The starting design was a nanobody modeled against a lipoprotein from Conyzicola, or possibly one domain of it. All outcomes described here are predictions drawn from computed structures of the complex, and nothing was measured.

Target sequence: MLVSALAASGCAPEGPKADEKPSPTATPLFASDEEALAAAEEAYAAYVQLTDAILAAGGSGIERLGEVAAGQQLRTDADEIGELATLGYRTVGQTTFSDFALQGYDRDGADGIAVVTAYVCEDVSGVDVLDANGISVVEVSRPDRAKYEVTFDSATPASSQLLVSLRQPWVEPEC

Starting nanobody: EVQLVESGGGVVQPGGSLRLSCVASRILSEDTFMAWYRQTPGNQRDWLATISSRGGTNYADSVKGRFTVSRDNAKNTVYLQMNSLRPEDTALYYCRDQYDPYWGQGTLVTVSS

This is the structural model for those sequences.
């Protein structure tokens, strides 16, 4: 078949559309899963650091807990820290964590709830809990490490600052 | 769902004072954390102050010493007393129950000479 000069109409073939997905209804808080994971890990580090500091101070500074936690987790932590403070309990040592891994990032969520979910291994082997007389109340059976599924909300609409909104025990894989 | 209504905003001169109120549509739990935020056009909401369930307070550096958060559980209300106001305090002000993900509509504060 003759390929005539009639192709002079600019016949560069229209390539396939590389990505024909709907536009999101809101701008994503993070450009990638890697950025979302990094933000969640930073938020978790701040959460562990502040909760450790409040418990070490016997509950002093509990009014700051909303800087690192929200929702159900804020309620749970405030109740537990408040009860320990009433009993005169405090901690010594620092919680560490490892194996922080993304479970999911909700790029299309505009309400700031459950924006990131991640897995983490917490290590409390260096943490002691003392009663009002300075006597350890830690049971010998307390595991040194525990895995959690952690959910993060955004601090405010469209904010990339994350807060811990739920921590649930998770069993697999074990730490 | 708790609906929160902010009020008490208005126009004030630099150095002036205002008291904002945050009234909940249902009785707030005595053990909830309440916080104040503000937002200027084109920016994210900034945290200003928190009052915890035990009555302890915490403030952002930008407002410490000038703003005071308090609560009156009998009136189901949280207050933000704002003193020594500056033009940079001009913003839409919000309150939030930190146990709850919902926001009110805010109240506008304008500080201008």
């Amino acid at each position: 078949m003759l390929v005539s000069a009639l192709a002079a109409s600019g016949c560069a073939p229209e390539g396939p559309k590389a990505d024909e997905k709907p536009s999101p209804t809101a701008t994503p808080l993070f450009a990638s899963d890697e950025e979302a994971l990094a933000a969640a890990e930073e938020a978790y580090a701040a959460y562990v650091q502040l909760t450790d500091a409040i418990l070490a101070a016997g509950g002093s500074g509990i009014e700051r807990l909303g800087e690192v936690a929200a929702g159900q987790q804020l309620r749970t932590d405030a109740d537990e820290i408040g009860e320990l403070a009433t009993l005169g309990y405090r901690t010594v040592g620092q919680t560490t964590f490892s194996d922080f891994a993304l479970q999911g990032y909700d790029r299309d969520g505009a309400d700031g709830i459950a924006v990131v979910t991640a897995y983490v291994c917490e290590d409390v082997s260096g943490v002691d809990v003392l009663d009002a007389n300075g006597i350890s109340v830690v049971e010998v059976s307390r595991p040194d490490r525990a895995k959690y599924e952690v959910t993060f909300d955004s601090a405010t609409p469209a904010s990339s600052q994350l807060l811990v909104s739920l921590r649930q025990p998770w069993v697999e894989p074990e730490c | 769902e708790v609906q929160l209504v902010e009020s008490g905003g208005g126009v004030v001169q630099p150095g002036g004072s205002l008291r904002l109120s945050c009234v909940a549509s249902r009785i707030l739990s005595e053990d909830t954390f309440m916080a104040w935020y503000r937002q200027t056009p084109g920016n994210q909401r900034d945290w200003l102050a928190t009052i915890s369930s035990r009555g302890g307070t915490n403030y952002a550096d930008s407002v410490k010493g000038r703003f005071t958060v308090s609560r009156d559980n009998a009136k189901n209300t949280v207050y933000l007393q704002m003193n020594s106001l500056r033009p940079e305090d001009t913003a839409l002000y919000y309150c939030r129950d930190q146990y709850d993900p919902y926001w009110g509509q805010g109240t506008l504060v304008t500080v201008s000479s």

Both chains are numbered sequentially, without an antibody numbering scheme. The nanobody's CDR loops lay mainly against a helical stretch of the target, from Ile62 to Asp79. Its framework residues Tyr37, Gln44, Arg45 and Trp103 covered the target loop from Thr156 to Ser159. This design was the first baseline, and each mutant was built on and compared with the baseline of the time.

## Mutant 1: Y99E

Tyr99 in the binder's CDR3 rested against the target's Leu74 and Arg75. Predicted affinity fell with glutamate there, and the baseline stood. The mutant could not be placed reliably. Glutamate could in principle pair with Arg75, but in this background that apparently did not make up for the lost ring.

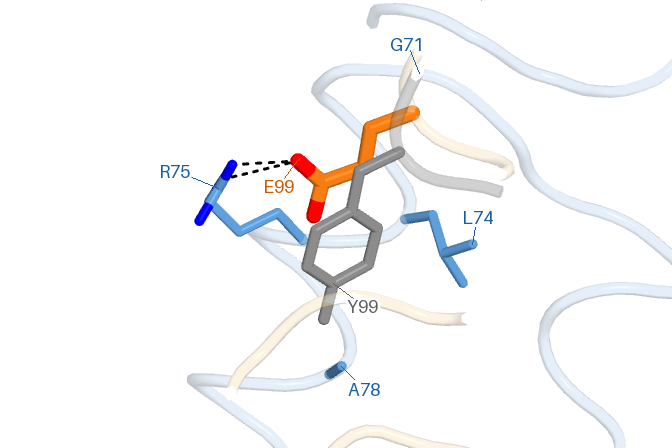
Y99E near target Leu74 and Arg75, with the old side chain in gray, the new one in orange and target residues in blue. These views use one predicted model apiece and draw its polar contacts as dashes; the text goes by what most predictions agree on, which may be fewer bonds.

## Mutant 2: S52N+Y99T

Ser52 in CDR2 lay against the target's Glu63, and Tyr99 against Leu74 and Arg75. Together, the mutations were expected to hurt badly and were dropped. No dependable binding mode emerged, and neither mutation could be blamed individually.

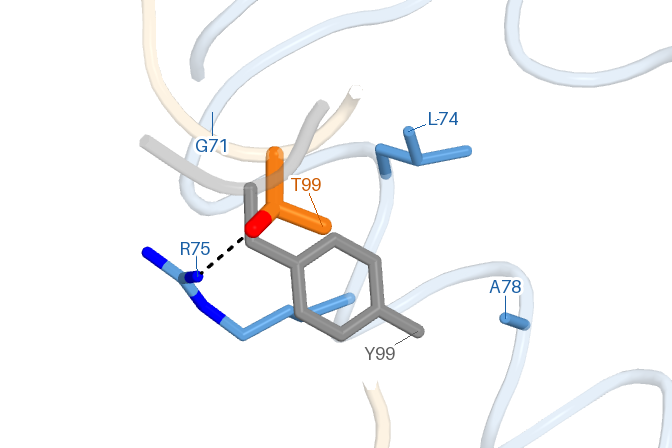
Y99T near target Leu74 and Arg75.

## Mutant 3: T57S

Thr57 in CDR2 only grazed the target's Glu63. Although serine lacks just a methyl group, predicted affinity fell sharply, so threonine stayed. The modeled orientation became uncertain. So faint a contact does not explain the loss, though the branched side chain may support the loop's shape.

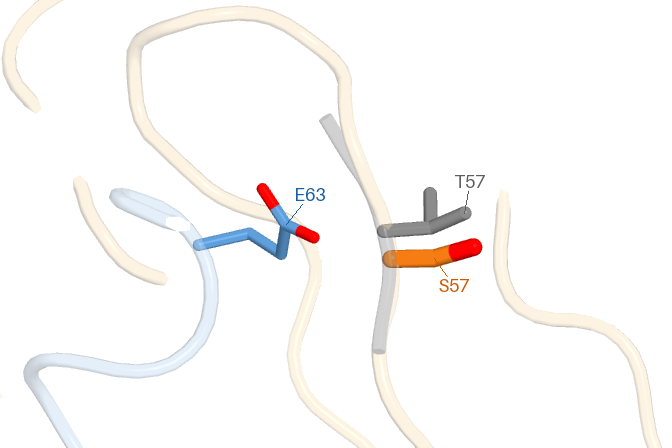
T57S near target Glu63.

## Mutant 4: S52V

This mutation replaced only Ser52, beside the target's Glu63. Predicted affinity rose, and the mutant became the baseline. Val52 met the same residue, perhaps fitting more snugly against the nonpolar stem of its side chain.

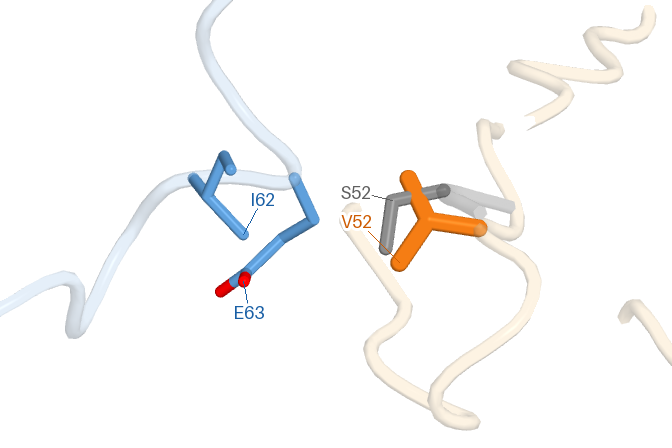
S52V near target Ile62 and Glu63.

## Mutant 5: F33L

Phe33 in CDR1 nestled among the target's Ile62, Glu63, Leu65, Leu74 and Ala78. Leucine was expected to hurt severely and was not kept. The complex lost its well-defined arrangement, suggesting that this largely hydrophobic patch needs the breadth of a ring, which a smaller aliphatic group cannot supply.

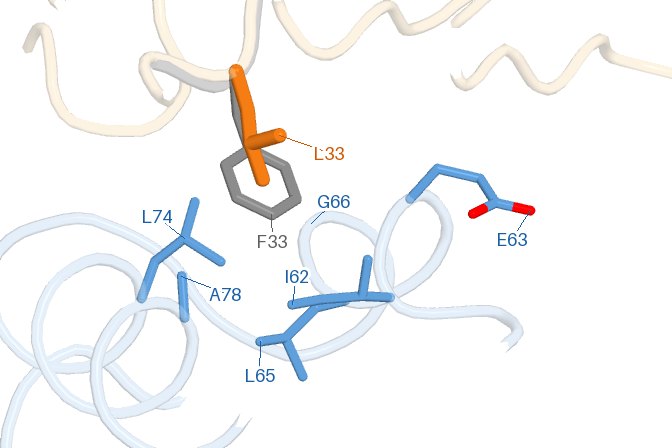
F33L, overlaid on the earlier design's pose, among target Ile62, Leu65, Leu74 and Ala78.

## Mutant 6: Y99Q

Tyr99, still against the target's Leu74 and Arg75, was changed to glutamine. The mutation was expected to help and was carried forward. Gln99 retained both neighbors and hydrogen-bonded to Arg75 through its backbone, while the binder's Asp100 gained a salt bridge to that arginine. A slimmer side chain may have let the loop engage Arg75 more closely.

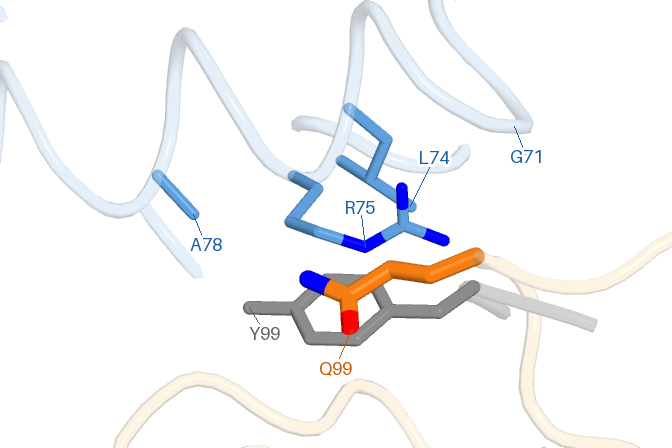
Y99Q near target Leu74 and Arg75.

## Mutant 7: G56L

Gly56 in CDR2 made only glancing contact with the target's Glu63. With leucine, predicted affinity was about level, and the baseline was retained. Leu56 merely brushed Ile62 and Glu63, so it probably buried little new surface.

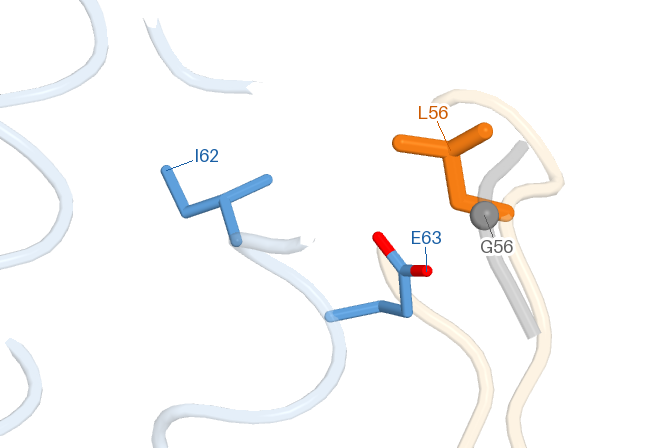
G56L near target Ile62 and Glu63.

## Mutant 8: P101N

Pro101 in CDR3 sat against the target's Ile113. Asparagine lowered predicted affinity and was rejected. Asn101 hardly reached Ile113, although the binder's Gln99 gained a backbone hydrogen bond with the target's Gly71. Proline's rigid, nonpolar ring likely suited the isoleucine better than a flexible amide did.

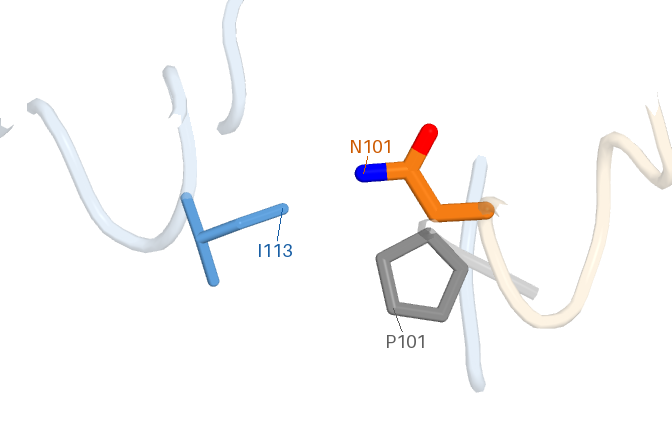
P101N near target Ile113.

## Mutant 9: N58Y

Asn58 in CDR2 donated a hydrogen bond to the target's Glu67. A steep fall in predicted affinity followed the change to tyrosine, so asparagine remained. The mutant had no trustworthy placement. The bulky ring may have both forfeited that bond and crowded the helix.

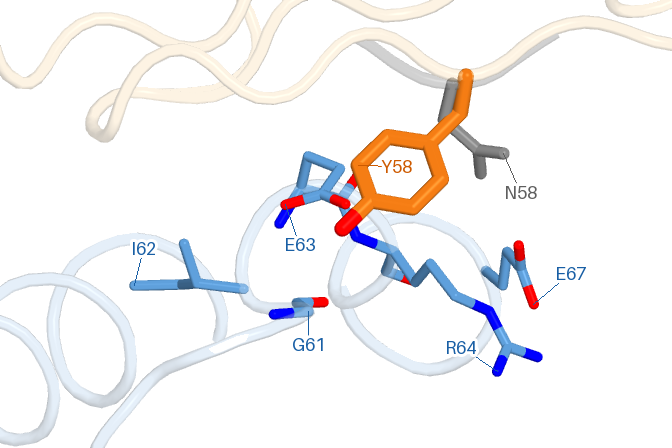
N58Y, overlaid on the earlier design's pose, near target Glu63, Arg64 and Glu67.

## Mutant 10: T32A+Q99E

Thr32 in CDR1 had no consistent contact with the target, whereas Gln99 touched Leu74 and Arg75 and bonded to the latter through its backbone. Predicted affinity rose, and both mutations entered the baseline.

Glu99 kept those neighbors and formed a salt bridge with Arg75, which Ala32 skimmed and the binder's Asp31 backbone now hydrogen-bonded. The binder lost Asp100's salt bridge and a hydrogen bond from Gln44 to the target's Ala158 backbone. Credit could not be divided between the mutations, but since Y99E had been expected to hurt in the starting design, glutamate's value seemed to depend on its surroundings.

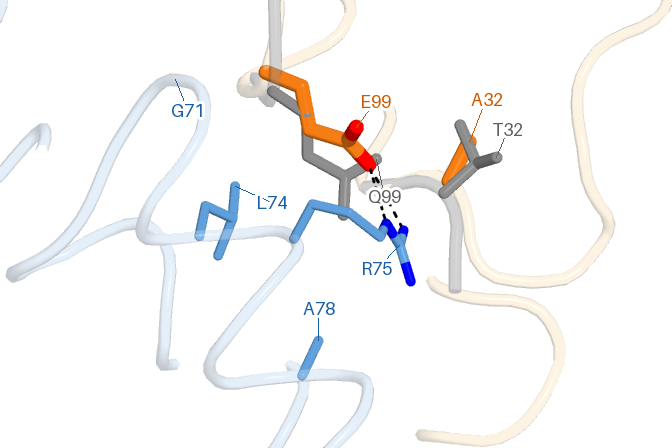
Q99E and T32A near target Leu74, Arg75 and Ala78.

## Mutant 11: P101N

Pro101, still against the target's Ile113, was replaced with asparagine in the updated baseline. This time the expected harm was large, and proline stayed. Asn101 only grazed the target's Asp111 and Asp153, and the binder's Phe33 lost contact with Ile62. That distant change hinted that proline helps set the position of the whole binder.

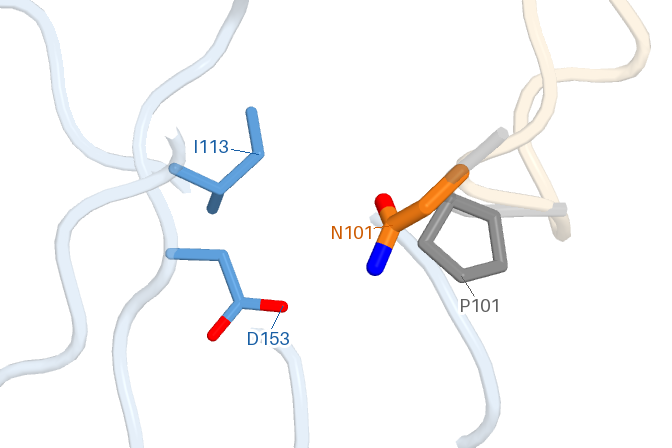
P101N near target Ile113 and Asp153.

## Mutant 12: E99Y

Glu99, which touched the target's Leu74 and was salt-bridged to Arg75, was reverted to tyrosine. Predicted affinity fell, so glutamate was kept. Tyr99 met both residues, but the salt bridge and the binder's Asp31 backbone bond to Arg75 disappeared. With Ala32 and Val52 present, charge pairing appeared to be worth more than the ring.

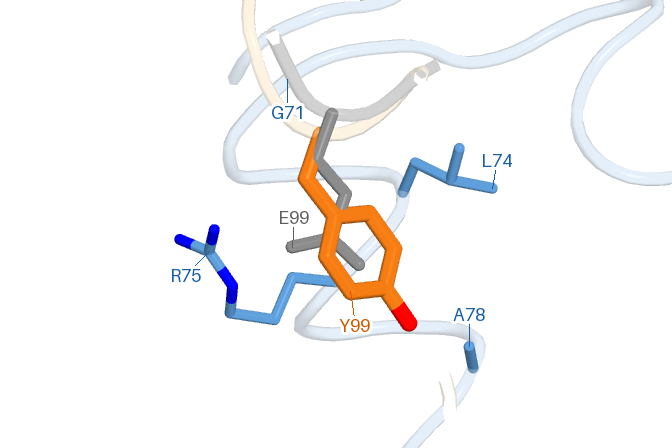
E99Y near target Leu74 and Arg75.

## Mutant 13: R96P

Arg96 in CDR3 hydrogen-bonded to the backbone of the target's Ala155. Proline was expected to hurt greatly and was discarded. Pro96 made no lasting contact, the backbone bond to the target's Gly71 shifted from the binder's Gln98 to Glu99, and Pro101 left Ile113. Proline probably distorted the loop as well as removing a hydrogen-bond donor.

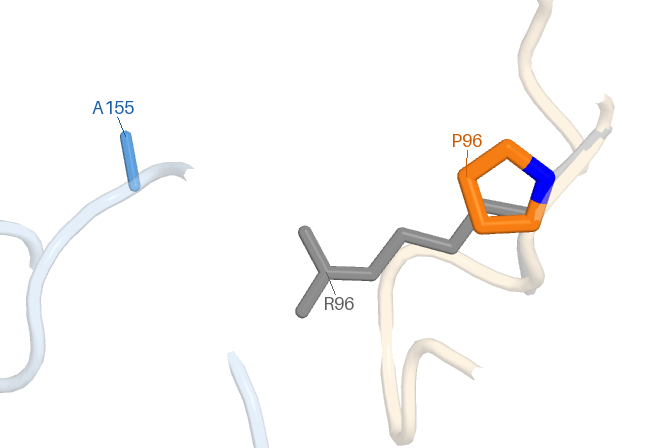
R96P near target Ala155.

## Mutant 14: E99D

Glu99, spanning the target's Leu74 and Arg75, was shortened by one methylene. Predicted affinity fell a long way, leaving the baseline unchanged. Asp99 still touched Arg75 but lost both the salt bridge and Leu74, implying that the charge was useful only with enough reach.

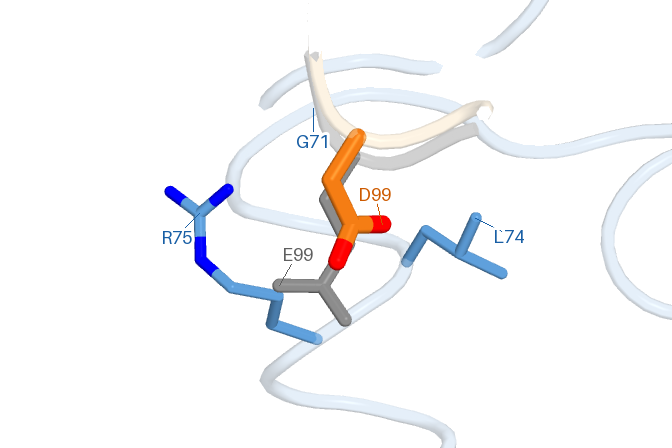
E99D near target Leu74 and Arg75.

## Mutant 15: G56L

Gly56, still at the fringe of the target's Glu63, was changed to leucine in the current baseline. Here the mutation was expected to help, and it was adopted. Leu56 made only faint contact with Glu63, so the contacts do not explain why a previously neutral change now gave a gain.

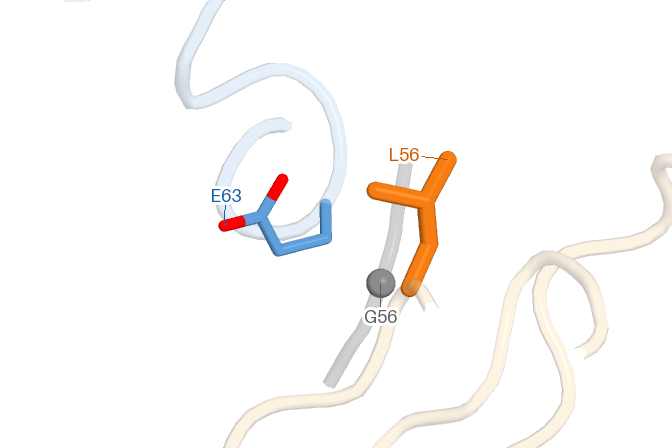
G56L near target Glu63.

## Mutant 16: Y102V

Tyr102 in CDR3 leaned on the target's Ile113. Valine made little difference to predicted affinity and was not taken forward. Val102 had no persistent target contact, while the binder's Leu56 settled against Glu63. Either the tyrosine contributed little or the two changes offset each other.

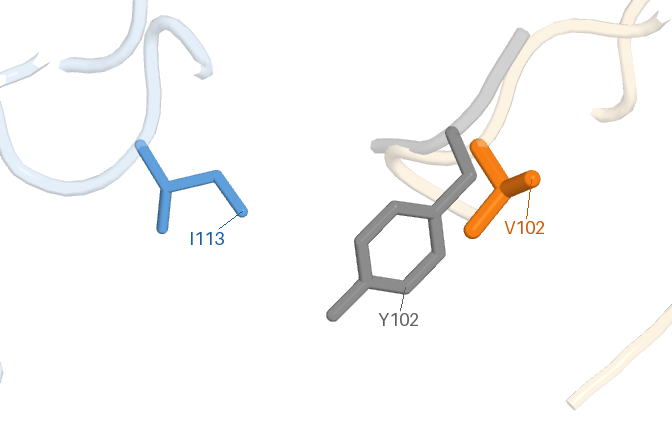
Y102V near target Ile113.

## Mutant 17: Q98L

Gln98 in CDR3 shared a backbone-to-backbone hydrogen bond with the target's Gly71. Leucine raised predicted affinity and joined the baseline. Leu98 preserved that bond and added contact with Leu74, a hydrophobic pairing that plausibly accounts for the gain.

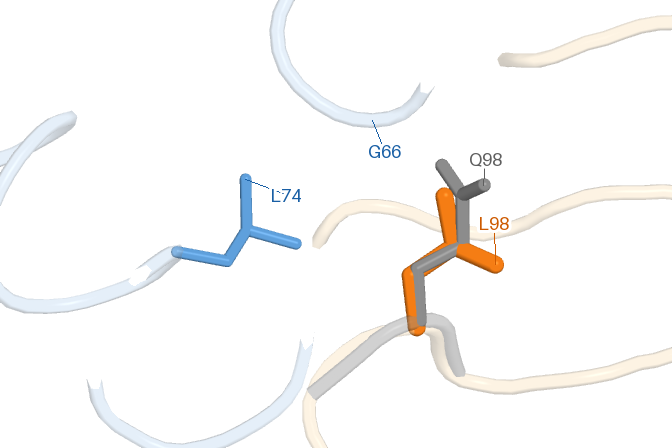
Q98L near target Gly66 and Leu74.

## Mutant 18: D31L+T50A

Asp31 in CDR1 held the target's Arg75 by a backbone hydrogen bond and a salt bridge, though it lay near the like-charged Asp79. Thr50 in CDR2 lightly touched Glu63. The pair was expected to hurt heavily and was rejected. The binder's position became uncertain. Losing the salt bridge may have outweighed any relief from repulsion, but the effect of T50A was not separated.

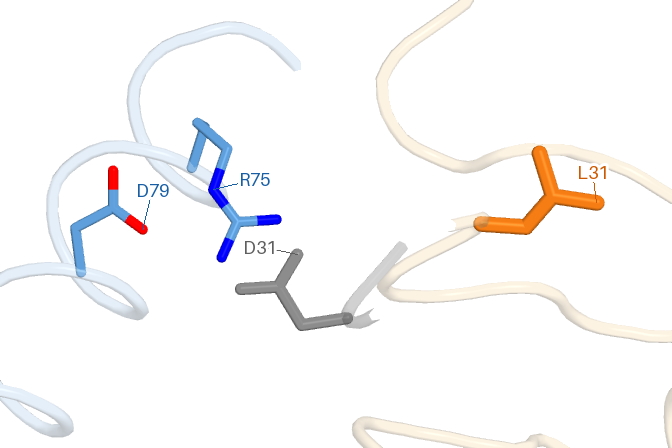
D31L, overlaid on the earlier design's pose, near target Arg75 and Asp79.

## The resulting design

Mutant 17 was the best overall, carrying T32A+S52V+G56L+Q98L+Y99E. Its predicted affinity was far above that of the starting design, and its interface was modeled with confidence.

Final nanobody: EVQLVESGGGVVQPGGSLRLSCVASRILSEDAFMAWYRQTPGNQRDWLATIVSRGLTNYADSVKGRFTVSRDNAKNTVYLQMNSLRPEDTALYYCRDLEDPYWGQGTLVTVSS

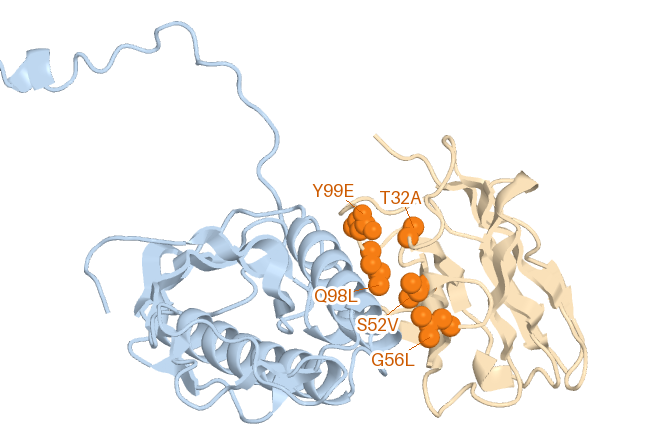
The final complex, with the target in pale blue, the binder in pale orange and side chains that differ from the start as orange spheres.

## What the predictions favored

On the target's hydrophobic helical patch, the predictions favored the aromatic Phe33 with Leu98 alongside it at Leu74. The target's Arg75 was best served by the binder's Asp31 and a long acidic side chain at 99, although Glu99 was favorable only in designs that also carried Ala32 and Val52. In CDR2, the preferred residues were a small nonpolar Val52 against the target's Glu63, a compact hydrogen-bond donor in Asn58 for Glu67, and Thr57. Leu56 helped in one background only.

The binder's Arg96 and Pro101 appeared to hold CDR3 against the target's Ala155 and Ile113, whereas position 102 tolerated valine. The framework contacts with target residues 156 to 159 were present in the final model but were never tested by mutation. The predictions argued against shrinking Phe33 or Thr57, a bulky ring at 58, proline at 96, aspartate at 99 and asparagine at 101.